Designing a minibinder for an ORC1/DEAH AAA+ ATPase domain

The target is an ORC1/DEAH AAA+ ATPase domain-containing protein from Streptomycetaceae, possibly just one domain of the full protein.

Target sequence: MTAASYQYVDLPDASVVTTRALLTARDNITDTVDARAMMCIHGGAGFGKTLAVNICLRELENEDVRKITFRARPTARAVRYELFTALDLAGEPPRHPSEFDRLLKTALAERPRTFLVDEAQWLNGEAFEYFRYLWDEPSTQLAIIFVGGEGCHTVLRREPMLSSRVFIWQHFTRLTPSEVLEAIPLFHPVWADTDPDDITFADQHAAHGNFRAWAQLTAHTRTALARTGRPRADRELLRWAFSRLA

Starting binder, 94 residues: RKLVNFDFPSKNGRVRAIPFLSDDDNSENFELKEKYQEKFVDFLDDADDDEYKEFRKDLADIIAQFLKAYKKGDEEALEEAEEKFEDFVEKYVQ

Here is the predicted structure of the unmutated complex.
């Protein structure tokens, strides 16, 4: 699997770069799964959270990982339906909440599982409480990794019944300037021969340590190099690429 | 008793939410954090990568035991987990 297929844009020849955040996430996710605990990964859009978590969870060879992604604020019923789907349960979802709860608890008792709950900033306190309710059940064997924007961190920290069950918090931030210089040449061949000062210039004026922004800039720069036949990205070409990002 | 935890942030950015059992939400929780604050932070600041890895593994095992006992409401298992936690503290934060 190439990094381009799950890195923000469809970008040929991109590589997964082992950042300090990825190494830290590997440790934290391993510890959370081993403990059957809860974890919260939070940070701004494009800082690499979802990619890092997906890579780390794939490295867990014998772990049954179920991904749940929210795209809008769910009702309690919607949370149950997403779990029904993520667990690949047969038949029709139960209409009655108590029967649904029993079905989900029975399914989660069968074997250890890890929920990856992505875009968790969409969840309110009631939705988080439903995950805690399932996790607290004596028979369930569940680890939960919440991944999202800063809103999910705020809700989880504010509620004592939730925060007391979150044993690892990881904040994803922008790449530092030194991290950019180390990571970007490894990220894509477009940058391998680029002057480090020009990489710094692009970061300062366009990408600002954001991996999504760097992926977008890389795609435009790759196109510009192909069209112009230039041997490497320079400042003139980068200024053109910046205009494509706006 | 209730499961509570505290973050012990270090200068090198190593941090864990370290769990405790507490009878009270307020004053006892502050006392537990104060009791271990400097010791855990000092260890986390000074540990090399191998020591930190061992610390993480030991803590995850204790957390797993705590959570299993807590979910079952098993008072004997909770007492065993608490004893293992005290052994963990002695191992890492004299």
């Amino acid at each position: 699997m190439t990094a381009a297929s799950y890195q923000y844009v469809d970008l040929p020849d991109a590589s997964v770069v082992t950042t300090r955040a990825l190494l830290t996430a590997r440790d934290n996710i391993t510890d959370t799964v081993d403990a059957r605990a809860m974890m919260c990964i939070h940070g701004g859009a494009g800082f690499g959270k979802t990619l890092a978590v997906n890579i780390c969870l794939r490295e867990l060879e014998n772990e049954d990982v179920r991904k749940i992604t929210f795209r809008a604020r769910p009702t309690a019923r919607a949370v149950r339906y997403e779990l029904f789907t993520a667990l690949d349960l047969a038949g029709e979802p139960p209409r009655h909440p108590s029967e649904f709860d029993r079905l989900l608890k029975t399914a989660l008792a069968e074997r250890p599982r890890t929920f990856l709950v992505d875009e968790a900033q969409w969840l309110n306190g009631e939705a988080f409480e439903y995950f805690r309710y399932l996790w607290d059940e004596p028979s369930t064997q569940l680890a939960i990794i919440f991944v999202g924007g800063e809103g999910c961190h705020t809700v989880l920290r504010r509620e004592p019944m939730l925060s007391s069950r979150v044993f690892i918090w990881q904040h994803f931030t922008r790449l530092t300037p030194s991290e950019v210089l180390e990571a970007i040449p490894l990220f894509h061949p477009v940058w391998a021969d680029t002057d480090p000062d020009d990489i710094t210039f692009a970061d300062q004026h366009a990408a600002h340590g954001n991996f999504r922004a760097w992926a977008q800039l890389t795609a435009h720069t790759r196109t510009a190099l192909a069209r112009t036949g230039r041997p490497r990205a320079d400042r003139e070409l980068l200024r053109w690429a910046f205009s494509r990002l706006a | 008793r209730k499961l509570v935890n505290f973050d012990f942030p270090s200068k090198n950015g190593r941090v864990r939410a370290i769990p405790f059992l507490s009878d009270d939400d307020n004053s006892e929780n502050f006392e537990l954090k104060e009791k271990y604050q400097e010791k855990f932070v000092d260890f986390l600041d000074d540990a090399d990568d191998d020591e930190y890895k061992e610390f993480r593994k030991d803590l995850a095992d204790i957390i797993a035991q705590f959570l299993k006992a807590y979910k079952k409401g098993d008072e004997e298992a909770l007492e065993e987990a608490e004893e293992k936690f005290e052994d963990f503290v002695e191992k890492y934060v004299q």

The site on the target includes a helical surface carrying Asp27, Asp31 and Ala35, a patch around Trp135, and a stretch from Ser163 to His171 that runs from helix through loop into strand. The binder meets it with two strands and its second helix. Every structure and outcome here comes from computer prediction, with nothing measured at the bench.

Each variant is built on, and compared with, the working design, meaning the best one so far. Swaps always refer to binder residues.

1. What does A60I+I63V+K71F do? It is predicted to destabilize the complex severely, with no reliable placement of the binder. All three swaps sit on the second helix. Ala60 rests on target Asp31, Ile63 on target Ala35 and Phe167, and Lys71 hydrogen-bonds to the target backbone at Trp135, Glu137 and Thr140. Phenylalanine cannot supply those bonds, which is one possible cause.

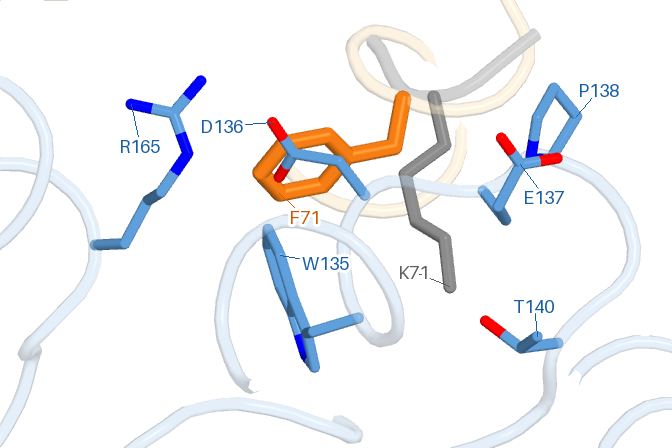
K71F laid onto the earlier pose near target Trp135, Glu137 and Thr140, with the old side chain gray, the new one orange and target residues blue. Here and below, any dashes link polar atoms that lie close in one sampled model; the discussion ignores those that don't recur across predictions.

2. How does L3Y+R56K+I63V fare? It underperforms badly in silico, and its pose is uncertain. Leu3, on the first strand, only grazes target Ser164, while Arg56, on the second helix, forms salt bridges with target Asp27 and Asp31. Lysine keeps the charge but lacks arginine's broad guanidinium group, so it may span the two acids less well.

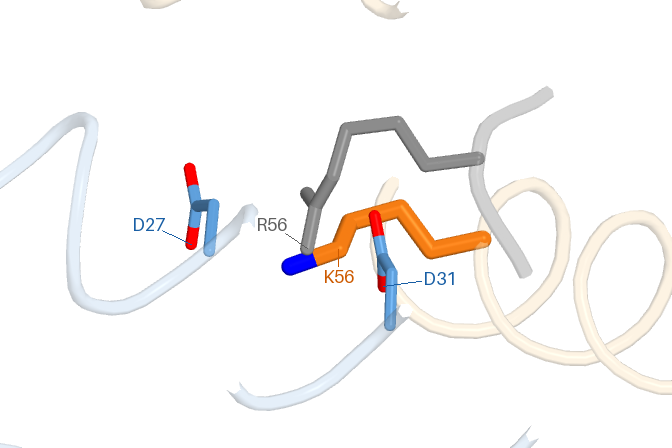
R56K beside target Asp27 and Asp31.

3. What about R56Y+A64F+L67V? The combination is expected to hurt greatly, and no dependable complex emerges. Tyrosine removes the charge at binder position 56. Farther along the helix, phenylalanine adds bulk where Ala64 meets target Ala35, and valine shortens the reach of Leu67 toward target Ala37 and Trp135. Any of these could spoil the fit.

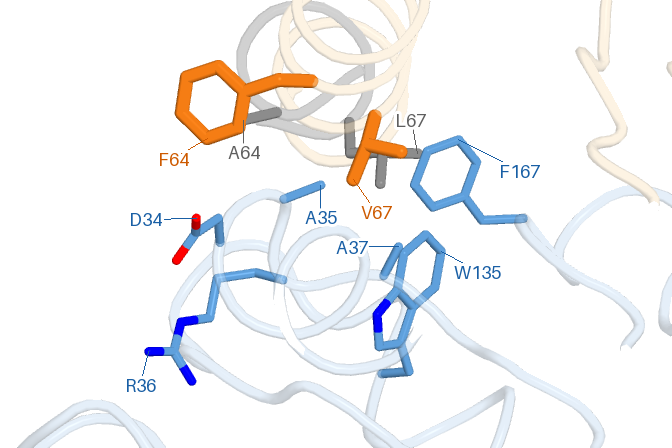
L67V and A64F near target Ala35, Ala37 and Trp135.

4. Where does P19K+Y70L+K71R lead? It is predicted to be highly damaging, leaving the binding mode unresolved. Pro19, on the second strand, has no lasting contact to lose. Leucine, however, cannot replace the hydrogen bond from Tyr70 to target Arg165, and arginine may be the wrong shape for the backbone site that Lys71 occupies.

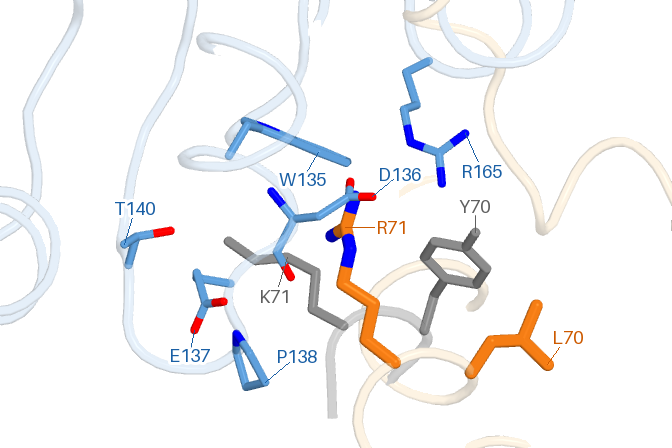
K71R and Y70L laid onto the earlier pose near target Trp135, Glu137 and Arg165.

5. What happens with N5P+R16F+I63K? It is predicted to impair binding sharply, and the model cannot settle on a pose. Asn5 hydrogen-bonds to the backbone of target Ser164 and Val166, and proline could distort its strand. Phenylalanine gives up the polar links from Arg16 to target Asn28 and Asp31, while Lys63 brings a charge to a greasy spot beside target Phe167.

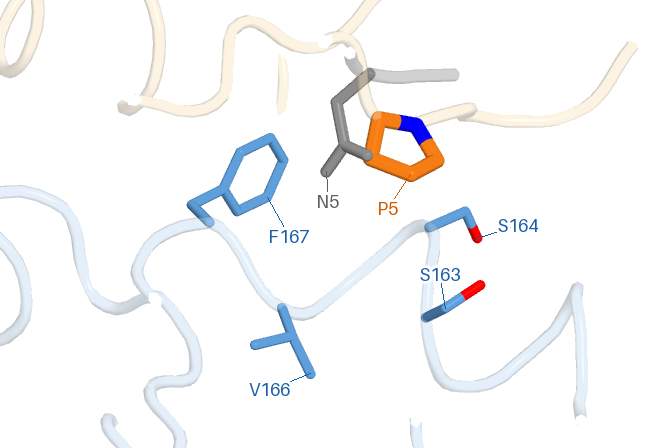
N5P laid onto the earlier pose near target Ser164 and Val166.

6. How does N5I+R16A+R56M compare? It is predicted to destabilize the complex greatly, with no trustworthy docking. Besides losing the amide of Asn5, the binder loses both arginines that pair with target Asp31. That may leave the target's acidic surface without a partner.

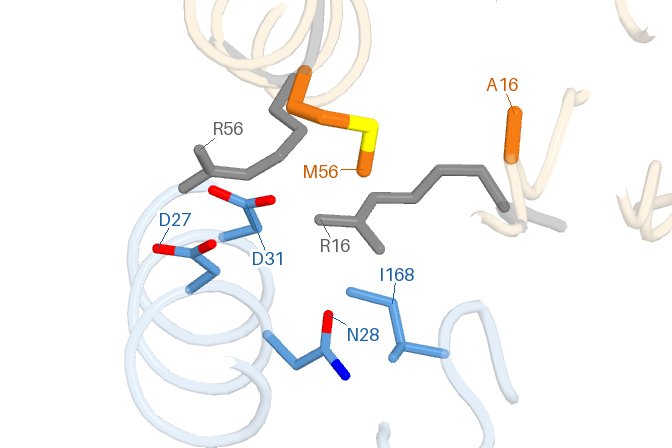
R56M and R16A laid onto the earlier pose near target Asp27, Asn28 and Asp31.

7. What comes of P19I+A64V+K71V? It is expected to hurt a great deal, and the binder's position becomes uncertain. Valine has neither the length nor the amine that Lys71 uses at the target's Trp135 patch. At binder position 64 it may also crowd target Ala35, and its branched shape suits a helix less well than alanine.

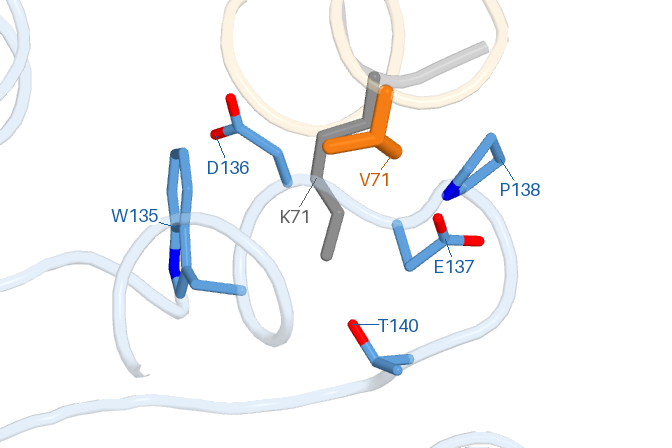
K71V laid onto the earlier pose near target Trp135, Glu137 and Thr140.

8. What is the effect of L3S+A17V+R56K? The variant underperforms by a wide margin in silico and yields no convincing pose. Ala17, on the second strand, lies against target Phe167, where valine may not have room. R56K appears in another failure, though its companions keep it from taking sole blame.

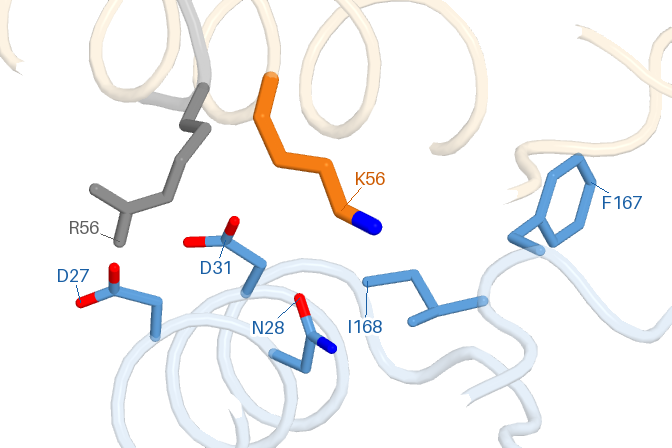
R56K laid onto the earlier pose near target Asp27 and Asp31.

9. How does N5L+L67Y+K71L turn out? It is predicted to be very damaging, with no well-defined complex. Leucines replace the binder's Asn5 and Lys71, both of which hydrogen-bond to target backbone. Tyr67 adds a ring and a hydroxyl where leucine meets target Ala37 and Trp135. Their separate effects cannot be read.

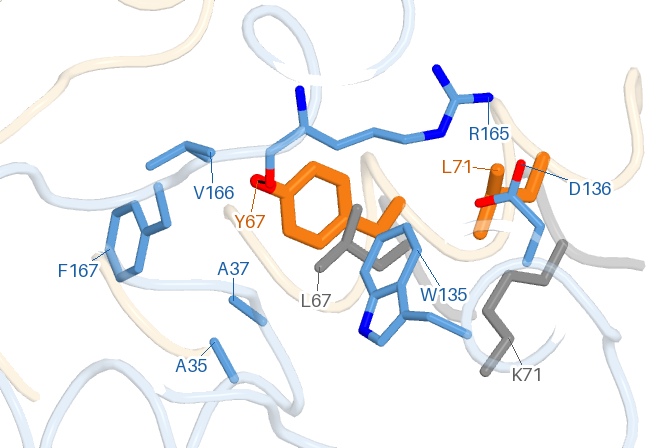
K71L and L67Y near target Ala37, Trp135 and Arg165.

10. What does N5Q+A17I+K71E bring? It is predicted to impair binding heavily, and the pose is again unreliable. Glutamine lengthens binder residue 5, and isoleucine enlarges residue 17 next to target Phe167. Glu71 reverses the charge facing backbone carbonyls and target Asp136, so repulsion is plausible.

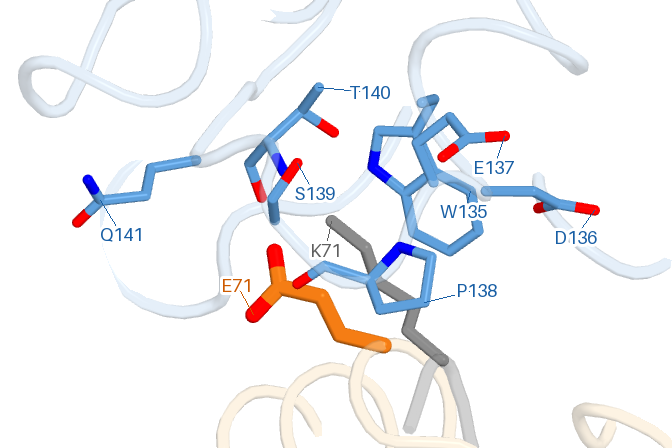
K71E laid onto the earlier pose near target Trp135, Asp136 and Glu137.

11. What happens with R16F+I63V+K72E? It is predicted to stabilize the complex greatly and becomes the working design. Phe16 trades arginine's polar links for packing against target Phe167 and Ile168. Val63 still touches target Ala35 and Phe167, and residue 72 still only brushes target Pro138. Nearby, the binder's Asn12 and Arg14 gain contact with target Thr24, and Gly13 makes a backbone hydrogen bond with target His171. The ring may help seat this strand, but no swap is tested alone. R16F and I63V also appear in earlier failures, so their context evidently matters.

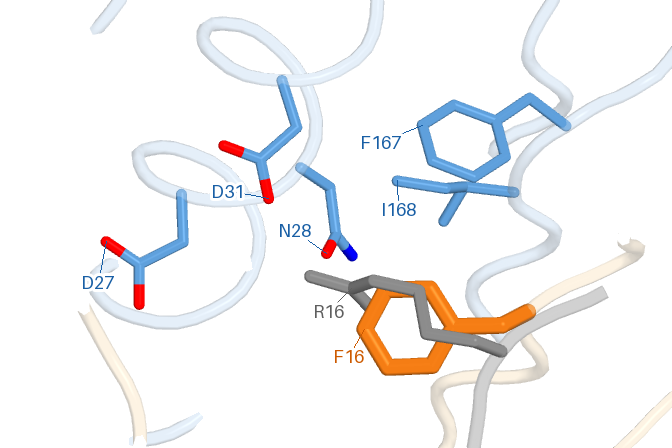
R16F near target Asp31, Phe167 and Ile168.

12. How does N5A+L67F+E82R fare? It is predicted to improve binding, and these swaps are carried forward too. Phe67 keeps leucine's contacts with target Ala37 and Trp135 and adds Arg165, perhaps because a flat ring covers more of that surface. Ala5 gives up asparagine's hydrogen bonds, so they appear dispensable here. Arg82, on the third helix, makes no sustained contact. The packing also shifts: binder Ala60 gains target Phe167, Phe16 leaves it, and Val63 leaves target Ala35.

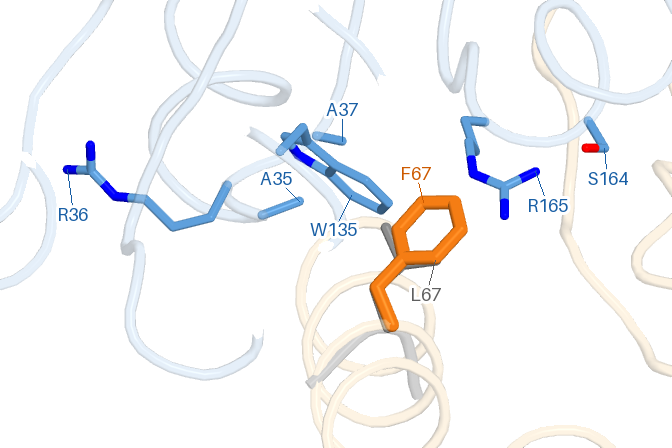
L67F near target Ala37, Trp135 and Arg165.

13. What about G13N+F16Y+R56Q? It underperforms markedly in silico. Asn13 keeps the loop's backbone bond to target His171, and Tyr16 touches target Phe167 as well as Ile168. Gln56 hydrogen-bonds to target Asn28 and Asp31 but cannot form salt bridges, which may be the main cost. The binder's Asn12 also loses its packing against target Thr24, and Ala17 against target Phe167.

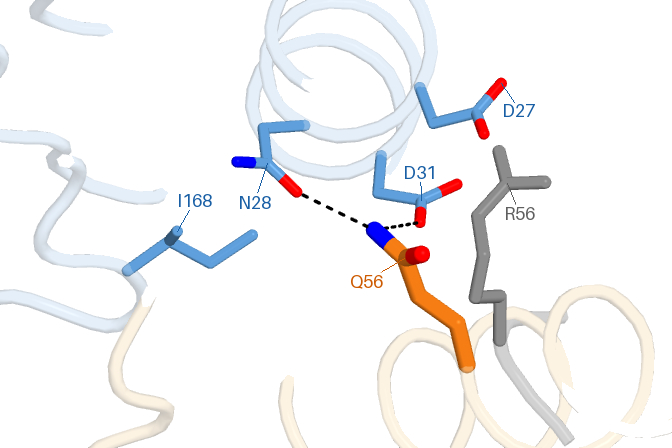
R56Q near target Asp27, Asn28 and Asp31.

14. Where does L3D+V15F+Y70E lead? It is expected to hurt substantially. In the working design, Leu3 lies against target Ser164 and Arg165 and makes a backbone hydrogen bond to Ser164, whereas Asp3 hardly reaches them. Phe15 still touches target Trp169 but loses valine's backbone pairing with it, and Glu70 drops the bond to target Arg165. With binder Gly13 also losing its bond to target His171, the pairing along the target's strand seems to loosen.

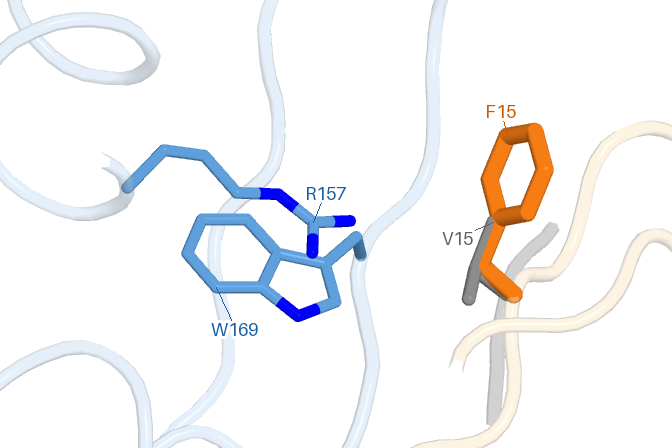
V15F near target Arg157 and Trp169.

15. What does L3I+V63N+K71Q do? It is predicted to be strongly damaging, and the binder adopts a different pose. Ile3 has no steady contact, Asn63 leaves target Phe167, and Gln71 ends up skimming target Arg158 and Pro160, away from Trp135. Losing a nonpolar contact and the lysine's charge together may be what dislodges the helix.

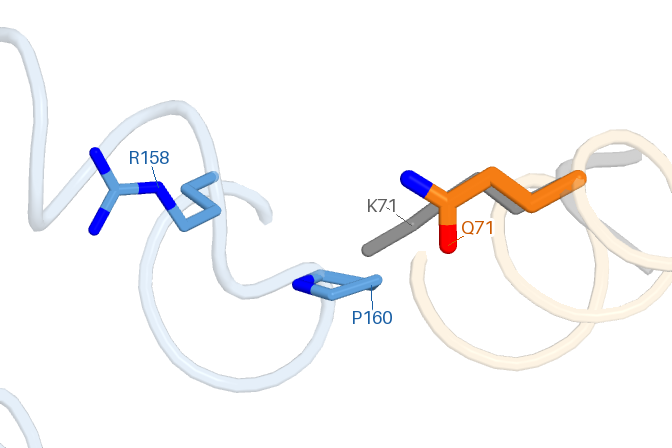
K71Q near target Arg158 and Pro160, with the old binder laid onto the new pose.

16. How does F16L+V63E+K71L compare? It is predicted to destabilize the complex drastically, and no credible pose is found. Leu16 removes the ring beside target Ile168, Glu63 puts a charge where valine meets target Phe167, and Leu71 cannot make lysine's hydrogen bonds. The last two echo earlier failures with a charge at position 63 or no lysine at 71.

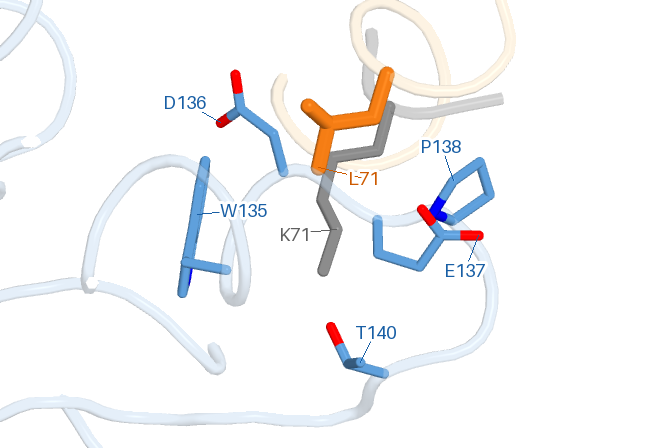
K71L laid onto the earlier pose near target Trp135, Asp136 and Thr140.

17. What comes of F16I+R56N+L59V? It is predicted to impair binding considerably. Ile16 moves from target Ile168 to Phe167, while Val59, on the second helix, keeps leucine's contact with that ring. Short, neutral Asn56 loses the salt bridges and scarcely reaches target Asp31, a likely contributor. The binder's Leu3, Arg14 and Ala17 lose contacts as well.

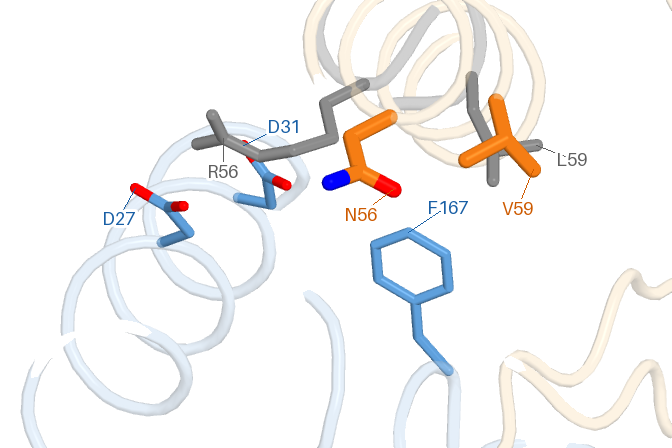
R56N and L59V near target Asp27, Asp31 and Phe167.

18. What is the effect of L3M+N12L+L59I? It falls far short of the working design in silico. Met3 still lies against target Ser164 and Arg165, but without the backbone bond. Leu12 loses asparagine's hydrogen bond to target Thr24, Ile59 retreats from target Phe167, and binder Gly13 no longer bonds to target His171. Even mild-looking swaps seem able to loosen several parts of the interface together.

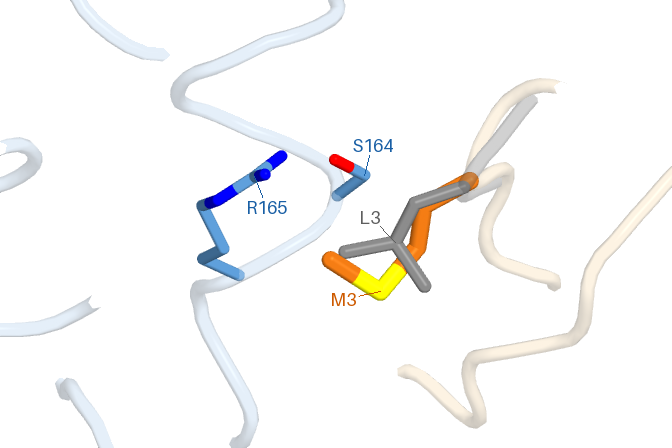
L3M beside target Ser164 and Arg165.

The best design overall is variant 12, which carries N5A+R16F+I63V+L67F+K72E+E82R. It far outperforms the start in silico, and its interface is predicted with confidence.

Final sequence: RKLVAFDFPSKNGRVFAIPFLSDDDNSENFELKEKYQEKFVDFLDDADDDEYKEFRKDLADIVAQFFKAYKEGDEEALEEAREKFEDFVEKYVQ

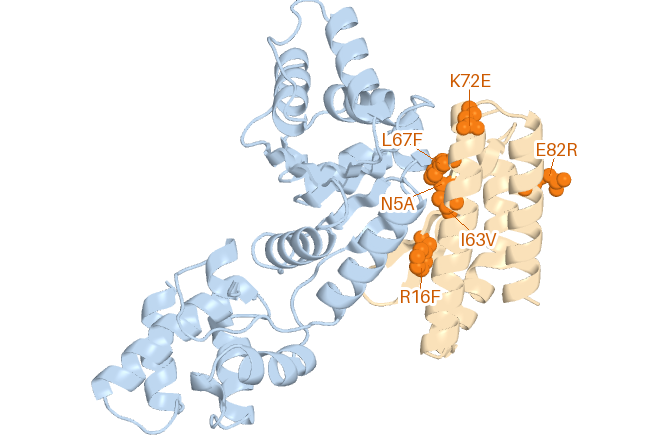
The whole final complex, with the target pale blue, the binder pale orange and side chains that differ from the start as orange spheres.

What does this target want from a binder? Since every variant combines swaps, the preferences at single positions are inferences. The predictions favor two positive anchors on the binder's second helix: Arg56 against target Asp27 and Asp31, and Lys71 against the backbone around target Trp135. Every variant that replaces either fares much worse, even when the charge is kept.

Between those anchors, the predictions favor nonpolar packing, with binder Leu59, Ala60 and Val63 around target Phe167, a small Ala64 against target Ala35, and Phe67 by target Trp135 and Arg165. Binder Tyr52 and Tyr70 add hydrogen bonds to target Asp27 and Arg165.

They also favor backbone pairing of binder Gly13, Val15 and Ala17 with target His171, Trp169 and Phe167. Around this pairing, binder Phe16 covers target Ile168, Asn12 bonds to target Thr24, and Leu3 rests on target Ser164. The predictions argue against polar or charged side chains at binder position 63, extra bulk at 17 or 64, and swaps that disturb the backbone pairing or either anchor.